Client: My target is a CHASE3 domain-containing protein from Legionella pneumophila, possibly just one domain of it.

Target sequence: MEALKYLVRDNKNQLSHLNTLSNLLQQRIDYFKQIITTYQKQEKEVAENMMASDTGLYLATQVRILTITIQNGEFILLN

Starting minibinder: MSRYEQLELLFTRAFREYKRENGDGPSADEIARFLNATILEAERRFPDIPDQDIDKIGLWAGMKVLFAN

Structure prediction before any mutation:
């Protein structure tokens, strides 16, 4: 992540997208940690309900949208 | 093999290797970071599979491999 931020440091829109993506990835890590911890405590039904929540869907959707946006921005600049 | 079966295999192989290298030592945070990185690879290789399905299959495979009965 930091190497990619350095490579695009002069592109304010791409840098902003990468900073947002970095934040969302950390939120997804924290979400996964909560589910894993719950499963380790043998609260499998609780962990499964967390996996079905809107939080997981929101984070996954935003990460993919931003990844596509960043890829398209780099593709346009290189072509 | 179906695209969903290929995805499950990707995660199962990744977590088997992770467990072989790290044993039972990793924290939930370390496992979550590994899962997150593996999901990014899975999203790249399977753009046709919805994000929610990728996340669920990855979590399931990880928990089965790391915490199986």
């Amino acid at each position: 992540m930091e190497a990619l931020k350095y490579l695009v440091r002069d592109n304010k829109n791409q840098l902003s997208h990468l900073n947002t993506l970095s934040n969302l990835l950390q939120q997804r890590i924290d979400y996964f940690k909560q589910i894993i911890t719950t499963y380790q405590k043998q609260e499998k039904e609780v962990a499964e309900n967390m996996m079905a929540s809107d939080t997981g869907l929101y984070l996954a959707t935003q990460v993919r949208i931003l990844t596509i946006t960043i890829q398209n921005g780099e593709f346009i600049l290189l072509n | 093999m179906s695209r969903y079966e290929q995805l499950e295999l990707l995660f199962t192989r990744a977590f088997r290797e992770y467990k072989r290298e790290n044993g039972d030592g990793p924290s939930a945070d370390e496992i979550a970071r590994f899962l997150n990185a593996t999901i990014l690879e899975a999203e790249r290789r399977f753009p046709d599979i919805p994000d929610q399905d990728i996340d669920k299959i990855g979590l399931w495979a990880g928990m089965k491999v790391l915490f199986a009965n």

How does the design sit?

Consultant: All structures and binding outcomes here are computed, not measured. The binder's second and third helices lie against a helical face of the target. Binder Ala32, Leu35, Ile39 and Leu59 surround target Phe32, while Met63 and Phe67 reach target Tyr39. Binder Glu43, Asp51 and Asp55 form salt bridges with target Arg28 or Arg64. This design is our first template, and each step is compared with the template of the moment.

Client: Does L40R impair binding?

Consultant: No, predicted binding improves, so the replacement enters the template. Leu40 rests against target Leu25, whereas arginine finds no steady partner at this step. The contacts don't explain the gain.

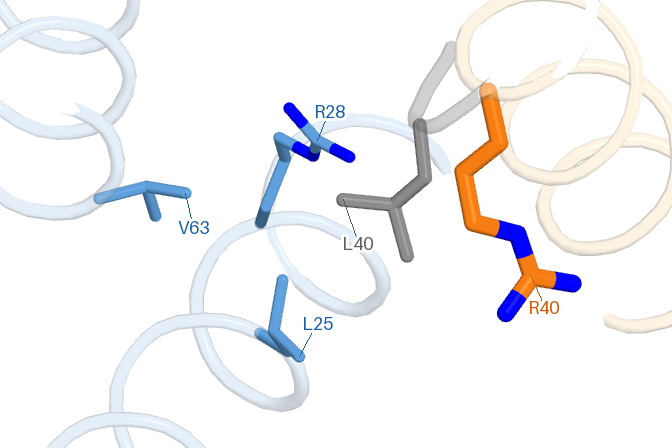
L40R near target Leu25, Arg28 and Val63, with the old side chain gray, the new one orange and target residues blue. These views use one predicted model apiece and draw its polar contacts as dashes; the text counts only contacts that most of the models share.

Client: Could F67T give a tighter hold?

Consultant: No, the predicted hold is looser. Phe67 covers target Ile36, Tyr39 and Gln40. Threonine keeps none of these contacts, probably because it is too short.

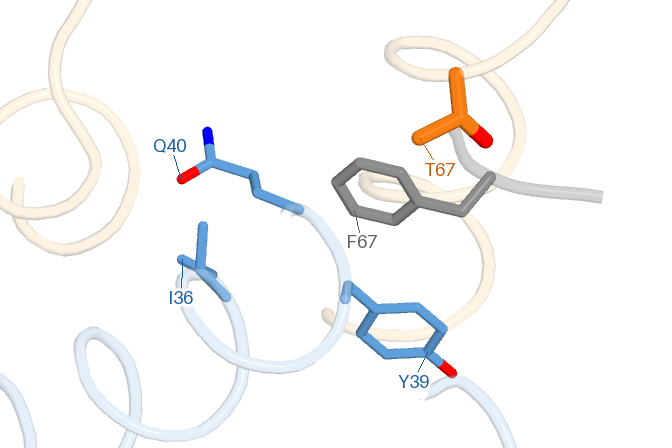
F67T beside target Ile36, Tyr39 and Gln40.

Client: With Q52S+L59E, would the complex be more or less stable?

Consultant: About equally stable in the prediction, so the template stays. Serine only grazes target Leu57, which Gln52 lies against. Glu59 keeps leucine's contacts with target Phe32 and Met51 but loses Ile35. Binder Asp51 gains a salt bridge to target Arg64, which may offset those losses.

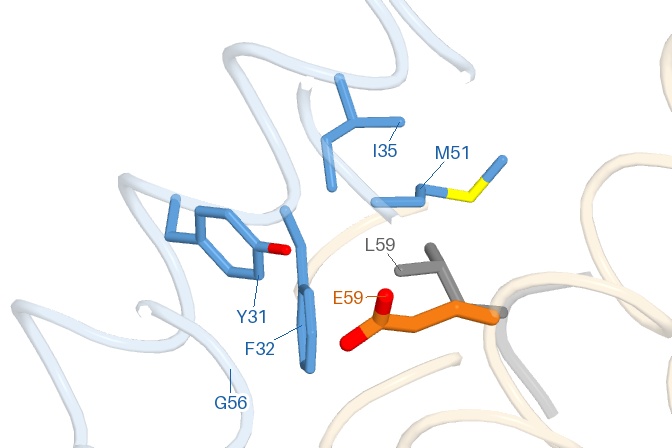
L59E among target Phe32, Ile35 and Met51.

Client: Where does D29S+L59Y land relative to the template?

Consultant: Far below it, by prediction. Ser29 still touches target Lys33 but lacks aspartate's complementary charge. Tyr59 keeps target Ile35 and Met51 while losing Phe32, perhaps because its ring fits poorly. Either replacement could be responsible.

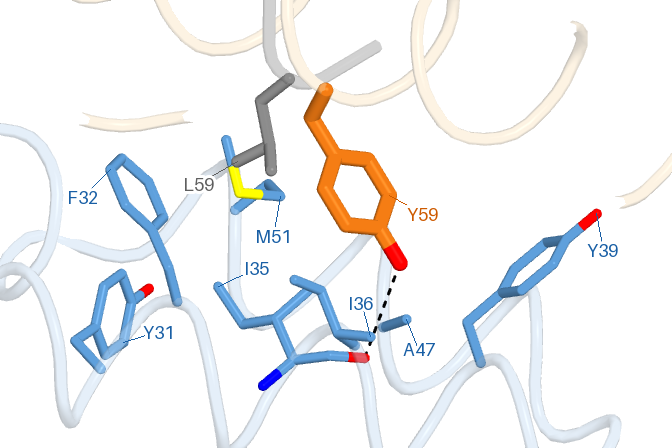
L59Y among target Phe32, Ile35 and Met51.

Client: Is binding impaired by A32G?

Consultant: Yes, predicted binding is severely impaired. Ala32 nestles against target Phe32 and Lys33, while glycine merely brushes Ile29, Phe32 and Ile36. Removing the methyl group probably leaves a gap, and glycine also tends to destabilize helices.

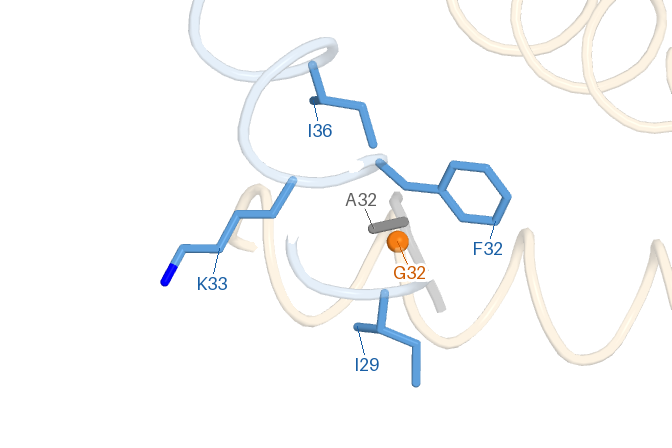
A32G facing target Ile29, Phe32, Lys33 and Ile36.

Client: Does M63F+F67L strengthen the binder's hold?

Consultant: Yes, it strengthens predicted binding, and both replacements join the template. Phe63 keeps methionine's contacts with target Ile36 and Tyr39 and adds Met51. Leu67 gives up Ile36 but retains Tyr39 and Gln40. Moving the ring one helical turn may fill this nonpolar patch better, though neither replacement can be credited alone.

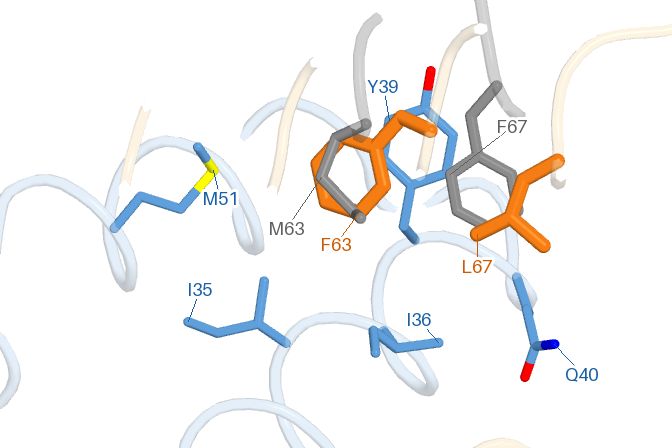
M63F+F67L against target Ile36, Tyr39, Gln40 and Met51.

Client: Does L35Y+E43D impair binding?

Consultant: Yes, the predicted loss is large. In the template, Leu35 touches target Phe32 and Glu43 pairs with target Arg28. The variant has no reliable modelled placement, so its contacts are unknown. Tyrosine might crowd the interface, or the shorter acid might fall short of the arginine.

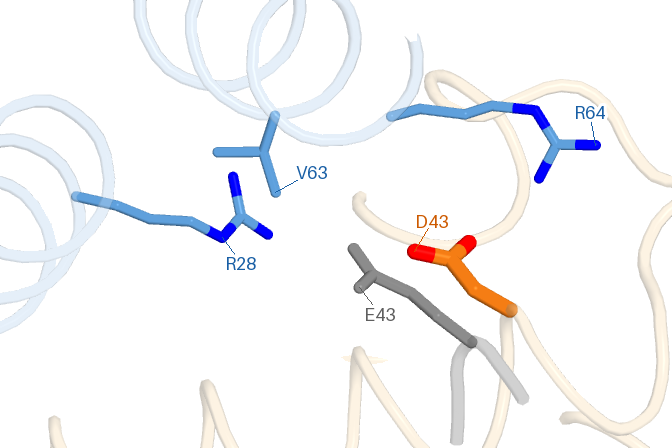
E43D near target Arg28, Val63 and Arg64.

Client: Could I31V+R33H tighten the hold?

Consultant: No, it is predicted to loosen. Binder position 31 still touches target Ile36, and position 33 still touches target Ile29. Shorter side chains may cover them less well, but the contacts show no clear cause.

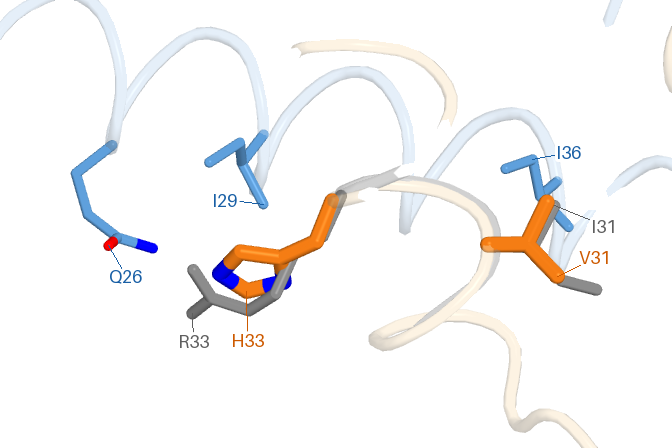
I31V+R33H beside target Gln26, Ile29 and Ile36.

Client: Would R33Y make the complex more or less stable?

Consultant: Less stable, as modelled. Tyrosine meets target Ile29 just as arginine does. Since histidine also appears in a weaker variant, arginine's flexibility or charge may suit this spot better than a ring.

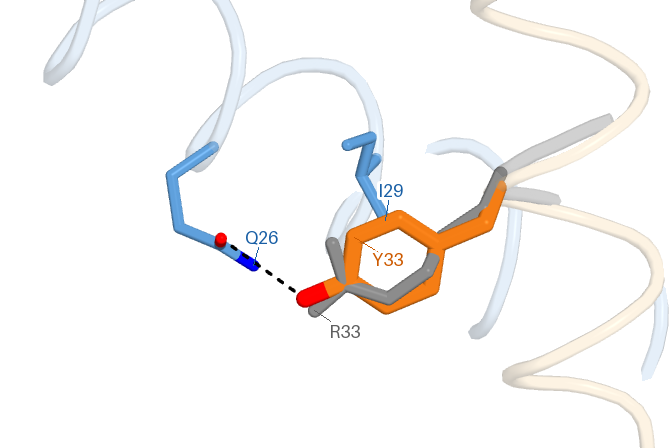
R33Y beside target Gln26 and Ile29.

Client: Where does D29H+L59M land?

Consultant: Far below the template in predicted binding. His29 stays against target Lys33, and Met59 keeps target Phe32 and Met51 but loses Ile35. Binder Asn36 also loses its hydrogen bond to target Arg28. Both variants that replace Asp29 fall sharply, while the one with Glu59 holds level. That suggests the aspartate matters, despite the like charge of target Asp30 nearby, but it is never changed alone.

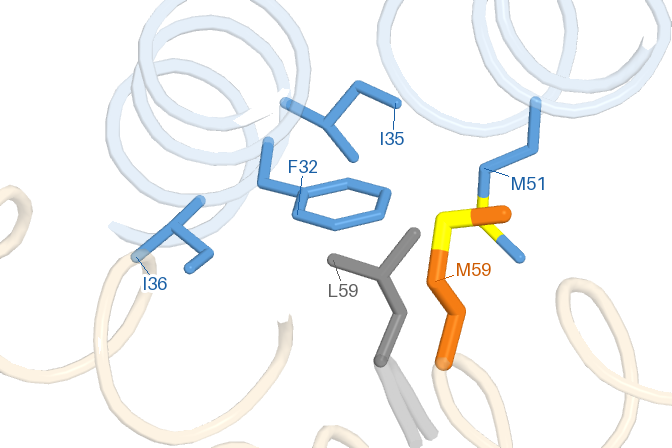
L59M among target Phe32, Ile35, Ile36 and Met51.

Client: Is binding impaired by D55Y+L59Q?

Consultant: Yes, according to the prediction. Asp55 touches target Phe32, and tyrosine extends that to Arg28, Gly56 and Ala60. Gln59 loses target Ile35 but hydrogen-bonds to the backbone of Met51. The added contacts may not repay removing an acid near target Arg28, though the two effects can't be separated.

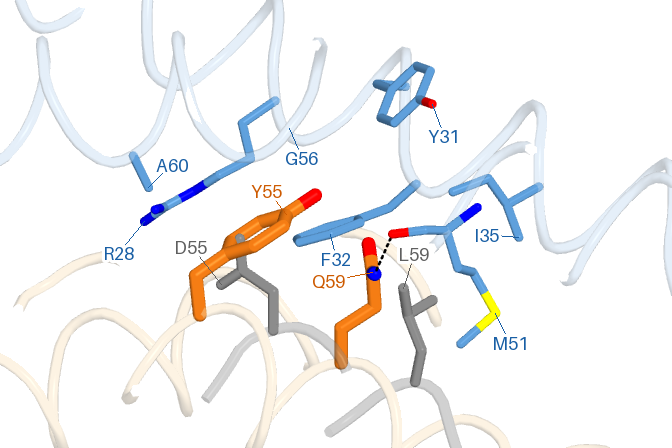
D55Y+L59Q near target Arg28, Phe32, Met51 and Ala60.

Client: Does Q52N+W60R strengthen the hold?

Consultant: Yes, the computed hold is stronger, and the template takes both. Asn52 preserves the contact with target Leu57. Trp60 simply lies against target Glu48 and Met51, whereas arginine keeps Met51 and forms a salt bridge with Glu48. That charge pairing is a plausible cause, although Asn52 may contribute.

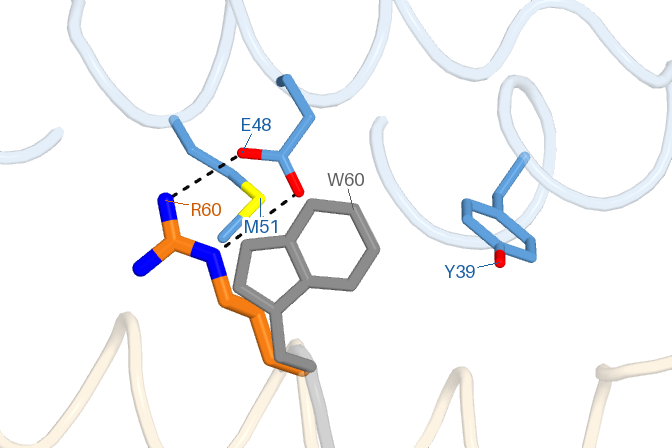
W60R beside target Tyr39, Glu48 and Met51.

Client: Does I31V+L67T impair binding?

Consultant: Yes, predicted binding suffers. Val31 still reaches target Ile36, but Thr67 loses leucine's contacts with target Tyr39 and Gln40, and binder Phe63 shifts from target Met51 to Ile36. This echoes F67T, suggesting that position 67 needs a larger nonpolar side chain, though valine may share the blame.

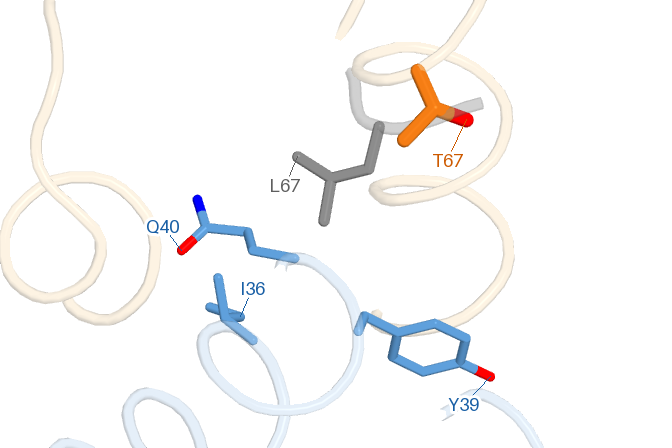
L67T beside target Ile36, Tyr39 and Gln40.

Client: Could D51I give a tighter hold?

Consultant: No, a looser one is expected. Asp51 bridges target Arg28 and Arg64, while isoleucine keeps only the contact with Ala60. Hydrogen bonds from binder Asn36 to target Arg28 and from binder Arg40 to target Thr67 also disappear. The acid seems to organize this polar cluster.

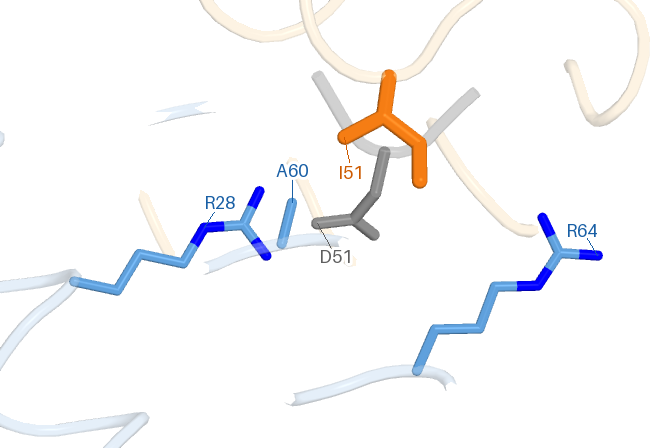
D51I near target Arg28, Ala60 and Arg64.

Client: Would T38I+I39T leave the complex more or less stable?

Consultant: About equally stable, as computed, so neither is kept. Binder position 38 has no lasting target contact either way. Ile39 presses on target Phe32, whereas threonine only skims it and Arg28. Binder Ile49 also loses its backbone hydrogen bond to target Arg64. The contacts don't explain why these losses are tolerated.

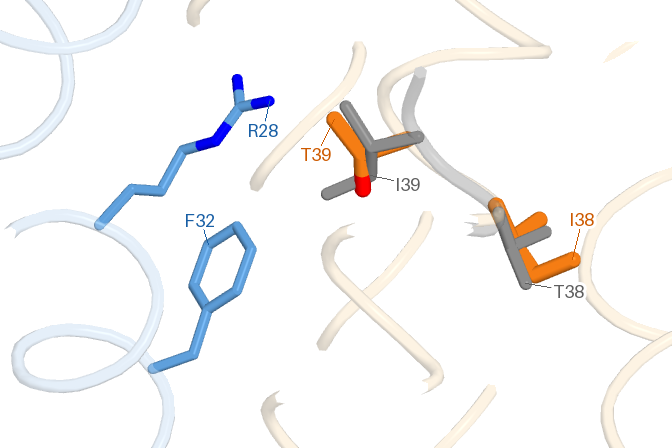
T38I+I39T near target Arg28 and Phe32.

Client: Where does A28E+N52S land?

Consultant: Below the template, by prediction. Glu28 keeps alanine's contact with target Ile36 and adds Gln40, while Ser52 lets go of target Leu57. Hydrogen bonds to target Arg28, Arg64 and Thr67 are lost elsewhere. Serine at 52 also appears in a variant that holds level, so a charge beside nonpolar Ile36 may be the problem, but that remains an inference.

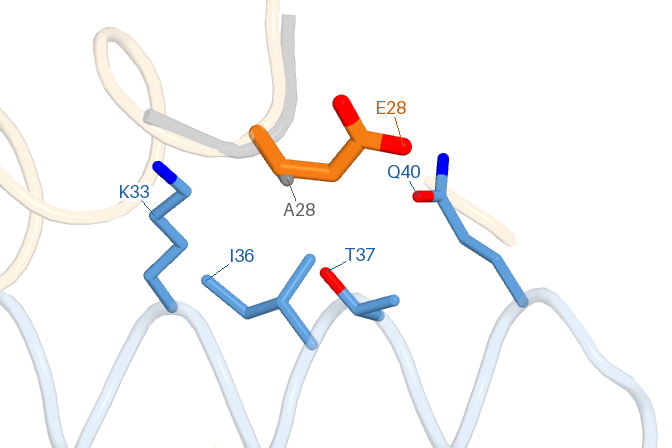
A28E near target Lys33, Ile36, Thr37 and Gln40.

Client: Which design is best overall?

Consultant: The one carrying L40R+Q52N+W60R+M63F+F67L. It is predicted to bind far better than the start, with a confidently modelled interface.

Final sequence: MSRYEQLELLFTRAFREYKRENGDGPSADEIARFLNATIREAERRFPDIPDNDIDKIGLRAGFKVLLAN

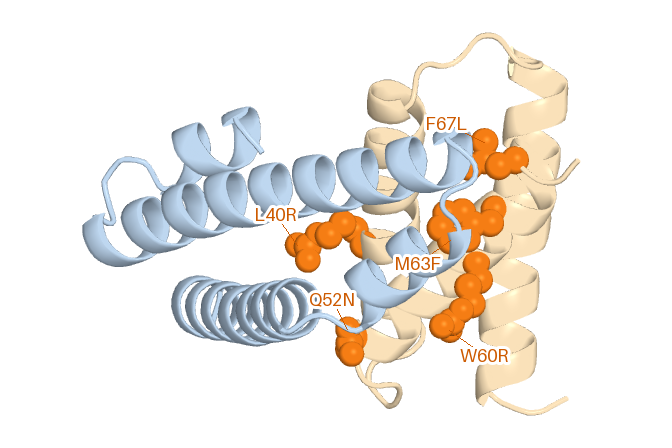
The final complex, with the target pale blue, the binder pale orange and side chains that differ from the start as orange spheres.

Client: What does this target want from a binder?

Consultant: The predictions favor nonpolar cover for target Phe32, Ile35, Ile36, Tyr39 and Met51. The binder supplies it with small Ala32, aliphatic Ile31, Leu35 and Leu59, and Phe63 paired with Leu67. Positions 39 and 59 show some tolerance for polar side chains.

Around that patch, the predictions favor complementary charges: Asp51 for target Arg28 and Arg64, Arg60 for target Glu48, and probably Glu43 and Asp55 for Arg28 and Asp29 near target Lys33. Arginine is also preferred at binder positions 33 and 40, for less clear reasons.

They argue against glycine at binder position 32, threonine at 67, rings at 33 and a nonpolar replacement for Asp51. With less certainty, they also discourage tyrosine at 35, 55 or 59, glutamate at 28, and giving up Asp29.